Student: What surface of the target does this minibinder cover?

Tutor: It lies across a helix and neighbouring loops of RepL, a replication/maintenance protein from Streptomycetaceae, where hydrophobic side chains mix with charged and polar ones. Every structure and binding verdict here comes from prediction, not measurement.

Student: The target sequence is: MPHEVLGADGYALLSRYFARYVLPKALMSGEMTKLQCAVLSNIVGRAERGVANAIQREIADEIGTSRSNVSPALKHLAARNYIRSVGRGLWQLNPLIAYKGNGDEQQRFLAELRALALENGFPDTIGLSAVPNEKKEPPAC

The 78-residue binder starts as: QSAEEELAKFANELRKDLEELEKKIKNLSSDEILKELKKIVKKYKEKAKGNPFLEQELKLIMGEALPDIFMLYVAKNQ

Structure prediction before any mutation:
Amino acid sequence: MPHEVLGADGYALLSRYFARYVLPKALMSGEMTKLQCAVLSNIVGRAERGVANAIQREIADEIGTSRSNVSPALKHLAARNYIRSVGRGLWQLNPLIAYKGNGDEQQRFLAELRALALENGFPDTIGLSAVPNEKKEPPAC
Amino acid sequence: QSAEEELAKFANELRKDLEELEKKIKNLSSDEILKELKKIVKKYKEKAKGNPFLEQELKLIMGEALPDIFMLYVAKNQ
């Protein structure tokens, strides 16, 4: 029985760490509003290989709101590193939100890339911890 | 004038080296990718040494590239 249990659109994989710790904390603290969560959830459901193709009006229509509400929600989600614009109507999800969770090698590679960034003072654009106004700069060298 | 040309040359060379690595990701192990990244970082840290504008440009470009490299790696394993 291949995909019938999961419905016509199939499924999206959600990080257990994101679902268990990041999203609930963001919602309970008010860092993420219900509208912002709805927008992010729509993007997660559209994403193919980590990229969602949707213009703001399409998102607004599907979640039952105005385009004028969606635009600031997208801006907030991008500022918090949940998504990134990679073209008109193209939204890259942070890989830590919705990846197909794969073996030890993928996790080691992710950890090594984050370590490389930390050691060299590069922004951690692959992590959800990149808070623009509270993070100290990484050490020089 | 010459500072702007130096910055543009630095950025173009760095992006080219990263693009060449991205083309090879399908054929490299994660360890090989990391090794190539470390070579690139070392090369451009040396080129940027003592020049805060080049150092900032290195940080900006690498901040764009690392997620792309991870995403390409993930895509090959799906």

Each step changes the best binder so far, the reference. What happens with S30T, L66M and Q78R?

Tutor: Predicted affinity holds level, and the reference stays. On binder helix 2, Thr30 adds a hydrogen bond to target Glu105. On helix 3, Met66 rests against target Leu116, Phe122 and Ile126, where leucine made only glancing contact. The binder's terminal Arg78 finds no lasting partner. Extra contacts need not make a better design.

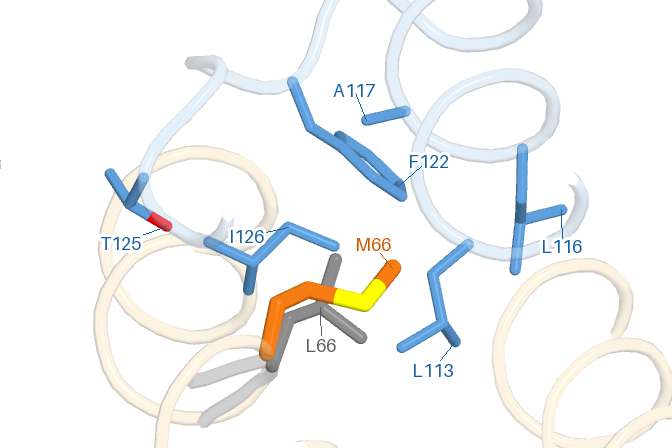
L66M is shown with the old side chain gray, the new one orange, and target residues including Leu116, Phe122 and Ile126 blue. Dashes in these pictures mark polar contacts in a single prediction; the discussion ignores those that don't recur across predictions.

Student: What about L58F, L60M and P67W, all on helix 3?

Tutor: They are predicted to boost binding and become the reference. Binder Pro67 lay against target Thr125 and Ile126. Trp67 keeps both, reaches target Arg84, Asn94 and Pro95, and hydrogen-bonds to Gln92. Binder Phe58 meets target Phe122 as leucine did, while Met60 only grazes the surface. The broad indole ring, with its hydrogen-bond donor, is the likeliest contributor, though this step does not isolate it.

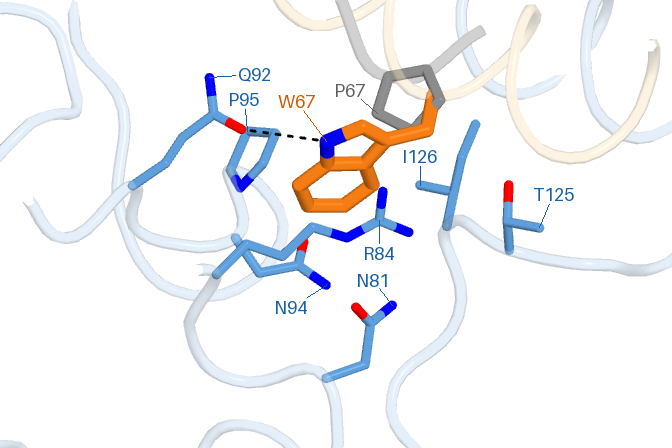
P67W is shown among target Arg84, Gln92, Pro95 and Thr125.

Student: How do K24N, M71S and Y73M fare?

Tutor: The prediction is about even, so none is kept. Binder Ser71 hardly reaches target Gln92 and Pro95, which methionine covered. Met73 retains target Phe109 but loses tyrosine's contact with Gln106 and hydrogen bond to Glu105. Binder position 24 stays off the interface. Gains elsewhere, including a salt bridge from binder Asp68 to target Arg84, may compensate.

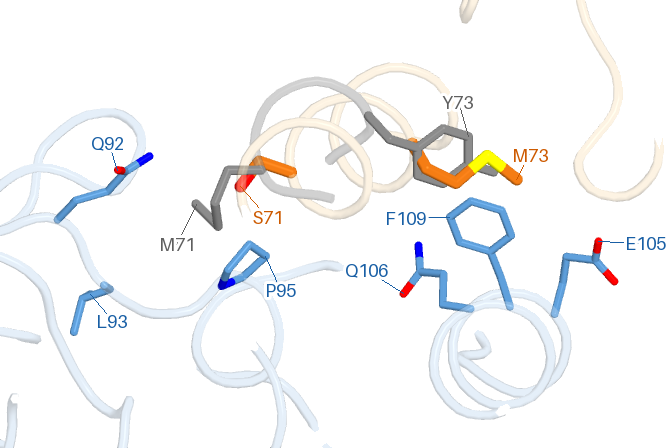
Y73M and M71S appear with target Gln92, Pro95, Glu105 and Phe109.

Student: And L34M, Y73F and V74L?

Tutor: Predicted affinity is much the same, leaving the reference in place. Binder Met34 extends beyond target Glu112 to Phe109, Leu113 and Leu116, and Leu74 settles against target Gln106. Phe73, lacking a hydroxyl, touches target Glu105 without the hydrogen bond. Added packing may offset lost polar contacts.

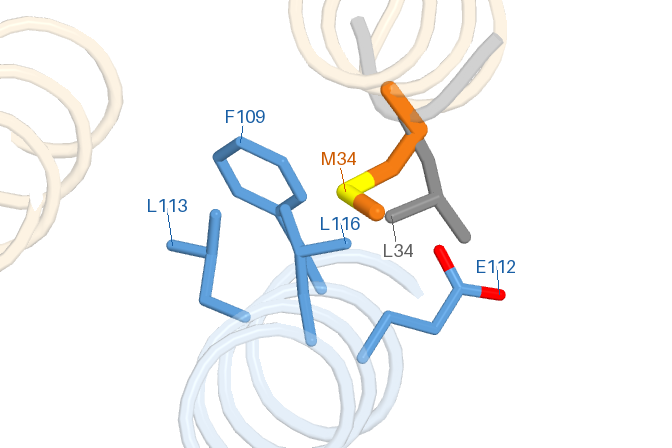
L34M is shown beside target Phe109, Glu112, Leu113 and Leu116.

Student: What comes of I33L, L37F and K76H?

Tutor: They roughly tie in the prediction and are set aside. Binder Phe37 leans on target Leu113 and Leu116, which leucine only brushed. Leu33 keeps target Phe109, and His76, like the lysine it replaces, has no steady partner. Binder Trp67 loses target Ile126, perhaps cancelling the gain.

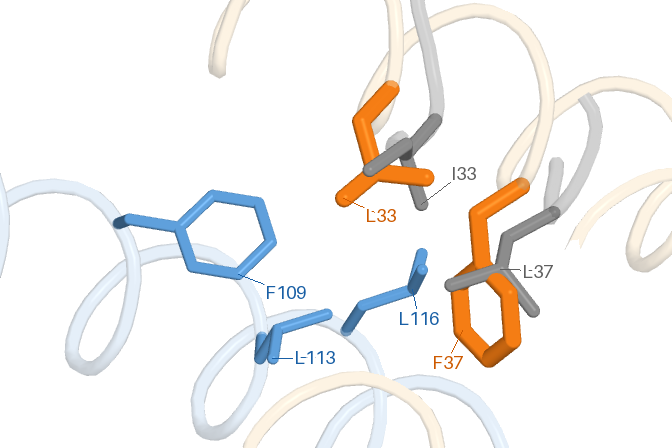
L37F and I33L appear with target Phe109, Leu113 and Leu116.

Student: What do W67P, M71I and Y73D do?

Tutor: Predicted affinity falls, so the reference stands. Binder Pro67 retains only target Thr125 and Ile126, giving up tryptophan's wider reach. Ile71 preserves methionine's contacts, while Asp73 keeps target Phe109 but loses Glu105 and Gln106. The loss of either aromatic ring could contribute.

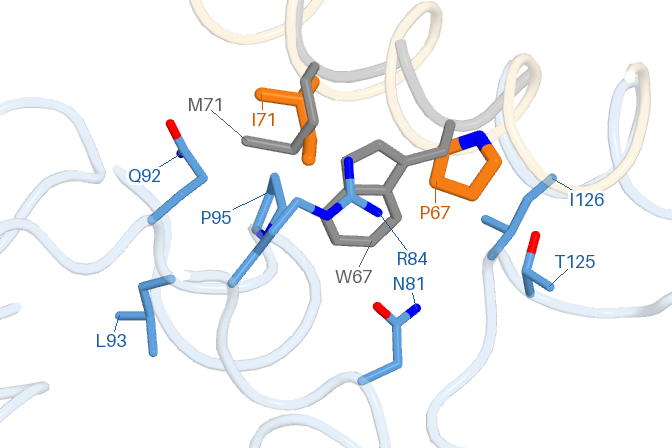
W67P and M71I are shown near target Arg84, Gln92, Pro95 and Thr125.

Student: Suppose the changes are M60L, W67E and Y73F?

Tutor: That design comes out behind in the prediction and is dropped. Binder Glu67 hydrogen-bonds to target Thr125 but loses Arg84, Gln92, Asn94 and Pro95. Binder position 60 still only skims target Pro123, and Phe73 repeats its contacts from an earlier, neutral step. Suspicion therefore falls mainly on losing tryptophan.

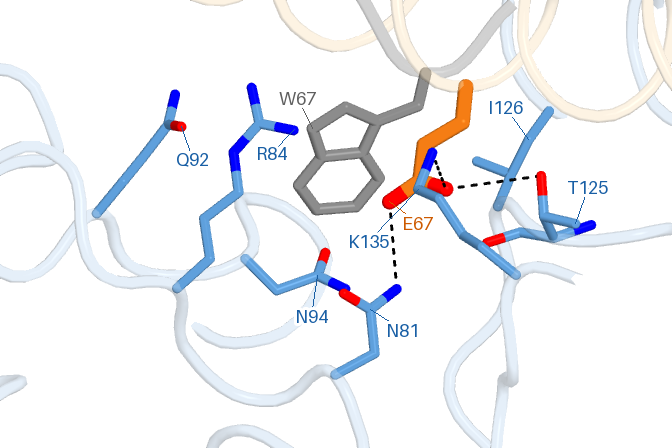
W67E appears with target Arg84, Gln92, Thr125 and Ile126.

Student: How about K38R, L66Q and V74I?

Tutor: Predicted affinity rises, and all three enter the reference. Binder Leu66 rested on target Ala117. Gln66 instead hydrogen-bonds to target Asp124 and Thr125 and to the backbone of Leu113 and Thr125. An amide both donates and accepts hydrogen bonds, which plausibly suits this meeting of helix and loop. Binder Arg38 also gains a salt bridge to target Glu112, and Ile74 reaches target Tyr99, so the credit cannot be divided.

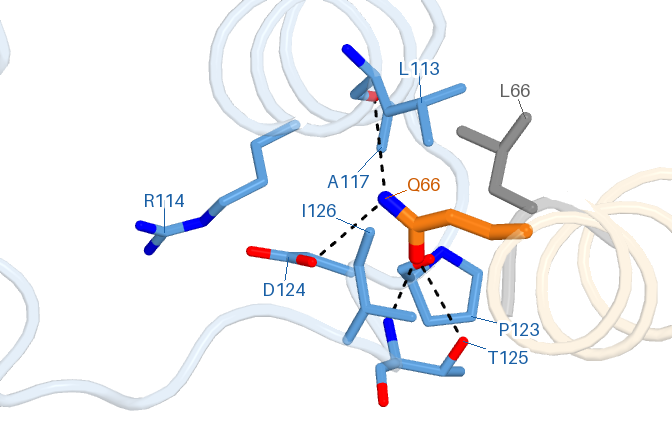
L66Q is shown among target Leu113, Asp124, Thr125 and Ile126.

Student: What follows from K45N, G63Q and Q66D?

Tutor: Predicted affinity is far lower, and the changes are discarded. No reliable pose emerges, so only the old contacts offer clues. Binder Lys45 hydrogen-bonded to target Asn120, and Gly63 made a backbone hydrogen bond with target Thr125. A side chain there might crowd that approach, while binder Asp66 might repel target Asp124.

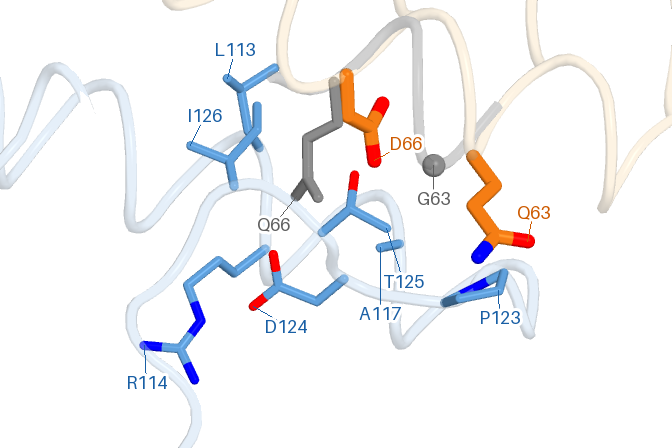
Q66D and G63Q appear with target Leu113, Asp124 and Thr125.

Student: And V41I, E64D and I69W?

Tutor: These are predicted to diminish binding and are not kept. Binder Ile41 retains target Leu116 and Phe122 but loses Asn120. Asp64 makes only faint contact, as glutamate did, and Trp69 gains target Leu113. Salt bridges from binder Asp31 and Arg38 to target Arg108 and Glu112 disappear, so the added bulk may disturb how helix 2 sits.

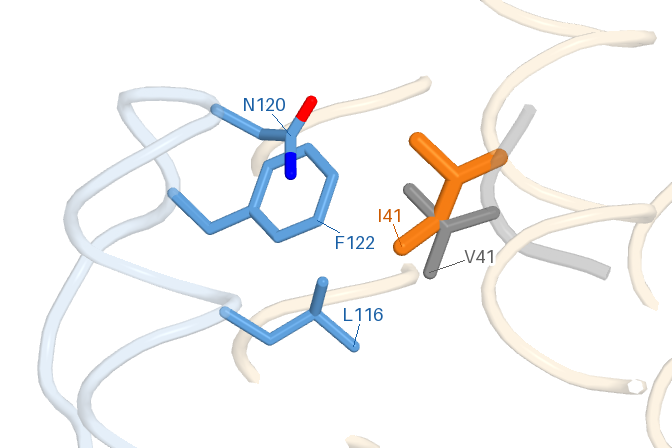
V41I is shown beside target Leu116, Asn120 and Phe122.

Student: Where do E22M, W67P and I74V land?

Tutor: Far behind in the prediction, so the reference holds. Binder Pro67 gives up tryptophan's contacts with target Ile83, Arg84 and the stretch from Gln92 to Pro95. Val74 loses target Tyr99, and binder position 22 remains off the interface. This again points toward Trp67, although Ile74 may matter too.

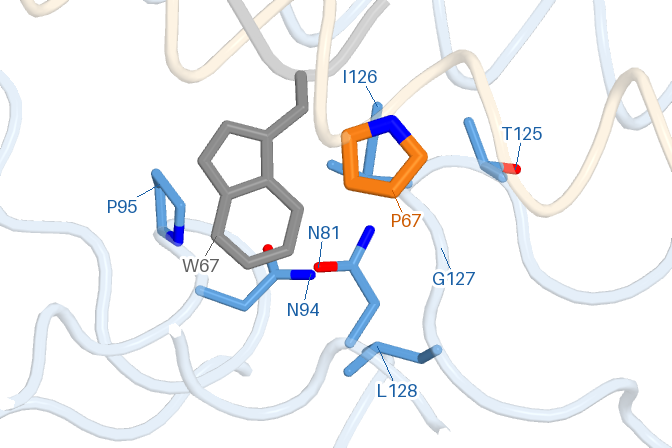
W67P appears with target Asn94, Pro95, Thr125 and Ile126.

Student: What is the result of K45Q, Q66H and W67Y?

Tutor: Predicted affinity decreases, and nothing carries forward. Binder Gln45 keeps the hydrogen bond to target Asn120. His66 still bonds to the backbone of target Leu113, but no longer to Asp124 or Thr125. Tyr67 bonds to target Gln92 yet loses Ile83, Leu93, Asn94 and Pro95. Both rings seem to be only partial substitutes.

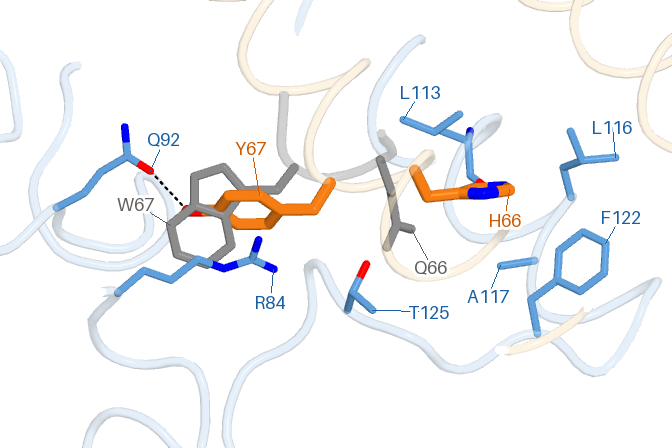
W67Y and Q66H are shown with target Arg84, Gln92, Leu113 and Phe122.

Student: What about D31K, G63Y and W67S?

Tutor: Predicted affinity falls steeply, leaving the reference unchanged. The binder cannot be placed with confidence, so explanations are tentative. Its Lys31 puts a positive charge where aspartate paired with target Arg108, Tyr63 adds bulk near target Thr125, and Ser67 is too small to cover what tryptophan did.

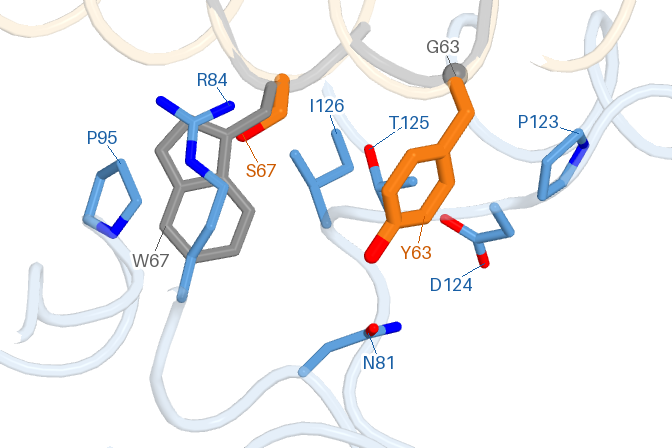
W67S and G63Y, laid onto the earlier design's pose, appear near target Arg84, Pro95 and Thr125.

Student: How do I33A, Q66A and Y73P turn out?

Tutor: They are predicted to diminish binding greatly and are dropped. Binder Ala66 cannot make glutamine's side-chain hydrogen bonds. Ala33 and Pro73 still touch target Phe109, but binder Phe70 loses it, and Trp67 loses its bond to target Gln92. Proline may also distort helix 3.

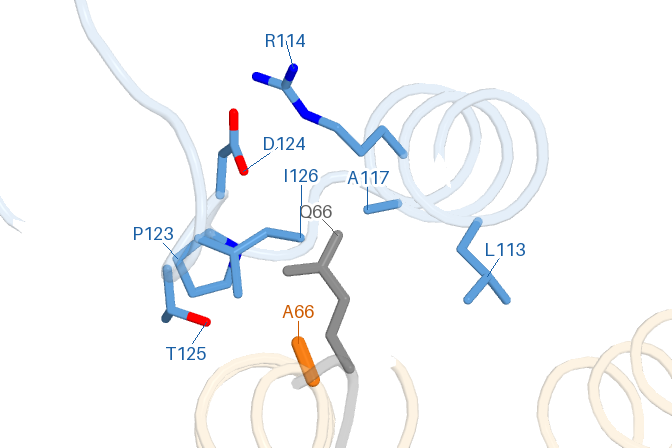
Q66A is shown among target Leu113, Asp124, Thr125 and Ile126.

Student: And K59E, G63M and D68E?

Tutor: Predicted affinity is much lower, with no trustworthy pose, and the reference stays. Binder Lys59 lay against target Gly121 and Phe122, and Asp68 paired with target Arg84. Every replacement of binder Gly63 so far coincides with an uncertain pose, suggesting little room beside target Thr125, although each comes with other changes.

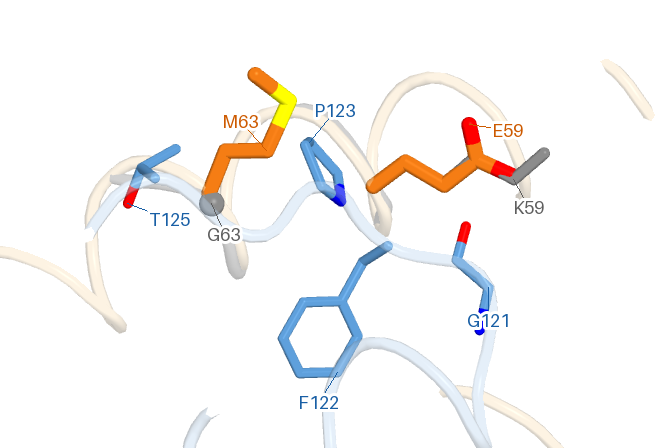
K59E and G63M, laid onto the earlier design's pose, appear with target Gly121, Phe122 and Thr125.

Student: What happens with F58L, Q66E and M71G?

Tutor: The design comes out far behind in the prediction and is set aside. Binder Glu66 resembles glutamine in shape but places a negative charge near target Asp124, probably causing repulsion. Gly71 surrenders most contact with target Gln92 and Pro95 and may loosen the helix. Binder Leu58 still meets target Phe122.

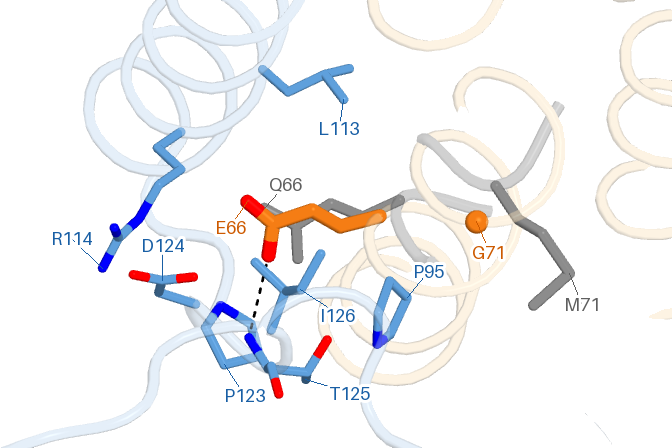
Q66E and M71G are shown with target Pro95, Asp124 and Thr125.

Student: What do R38V, E64N and Y73E give?

Tutor: Predicted affinity increases, making this the reference. Binder Val38 trades the salt bridge with target Glu112 for hydrophobic contact with Leu116. Asn64 hydrogen-bonds to target Asn81, whereas glutamate only brushed Arg84. Glu73 keeps target Phe109 but loses Gln106. The pose also shifts, bringing binder Met60 onto target Thr125 and Trp67 onto target Asn81. The new seating may be what helps, since no single contact explains the gain.

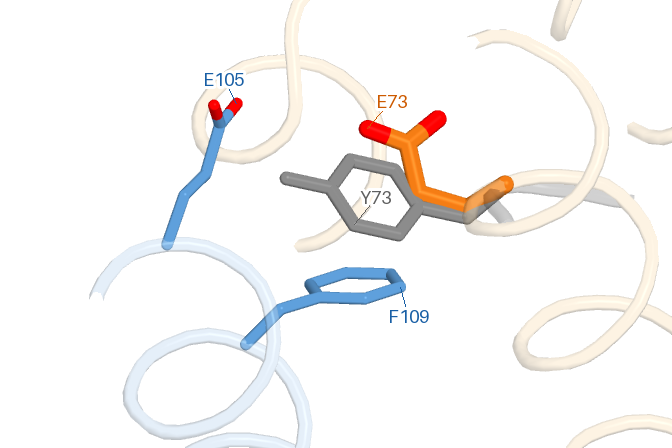
Y73E appears beside target Glu105 and Phe109, with the old binder laid onto the new pose.

Student: Which design is best overall?

Tutor: That one, with a confidently modelled interface and far higher predicted affinity than the start. It carries K38V, L58F, L60M, E64N, L66Q, P67W, Y73E and V74I.

Its sequence is: QSAEEELAKFANELRKDLEELEKKIKNLSSDEILKELVKIVKKYKEKAKGNPFLEQEFKMIMGNAQWDIFMLEIAKNQ

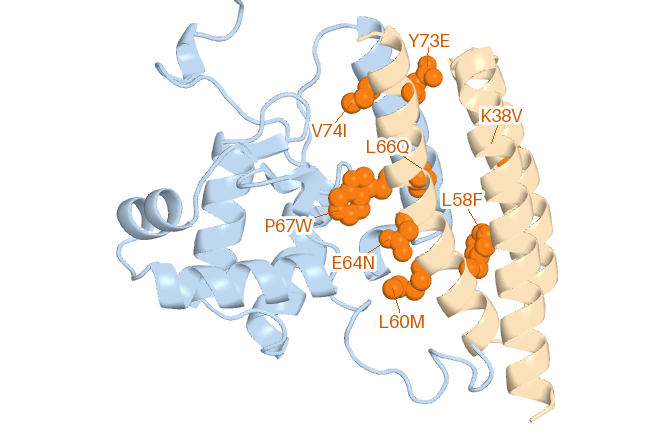
The final complex shows the target in pale blue and the binder in pale orange, with side chains that differ from the start as orange spheres.

Student: So what does this target want from a binder?

Tutor: The changes come in groups, so single-position lessons are inferences. The predictions favor tryptophan at binder position 67, spread over the target's strands around Arg84 and Gln92 and onto Pro95. They favor neutral, polar glutamine at 66, which in the final pose bonds to the backbone of target Leu113, and glycine at 63.

Around these they favor hydrophobic cover: binder Ile33, Leu34 and Phe70 around target Phe109, Val38 and Val41 on target Leu116, Phe58 and Met62 on target Phe122, and Ile74 on target Tyr99. Binder Lys45, Asn64 and Asp68 add polar links to target Asn120, Asn81 and Arg84, respectively. Binder position 73 accepts several kinds of side chain.

On the binder, the predictions argue against bulk at 63, negative charge or a very short side chain at 66, and anything smaller than tryptophan at 67. Glycine at 71 and proline at 73, both poor helix formers, also look best avoided.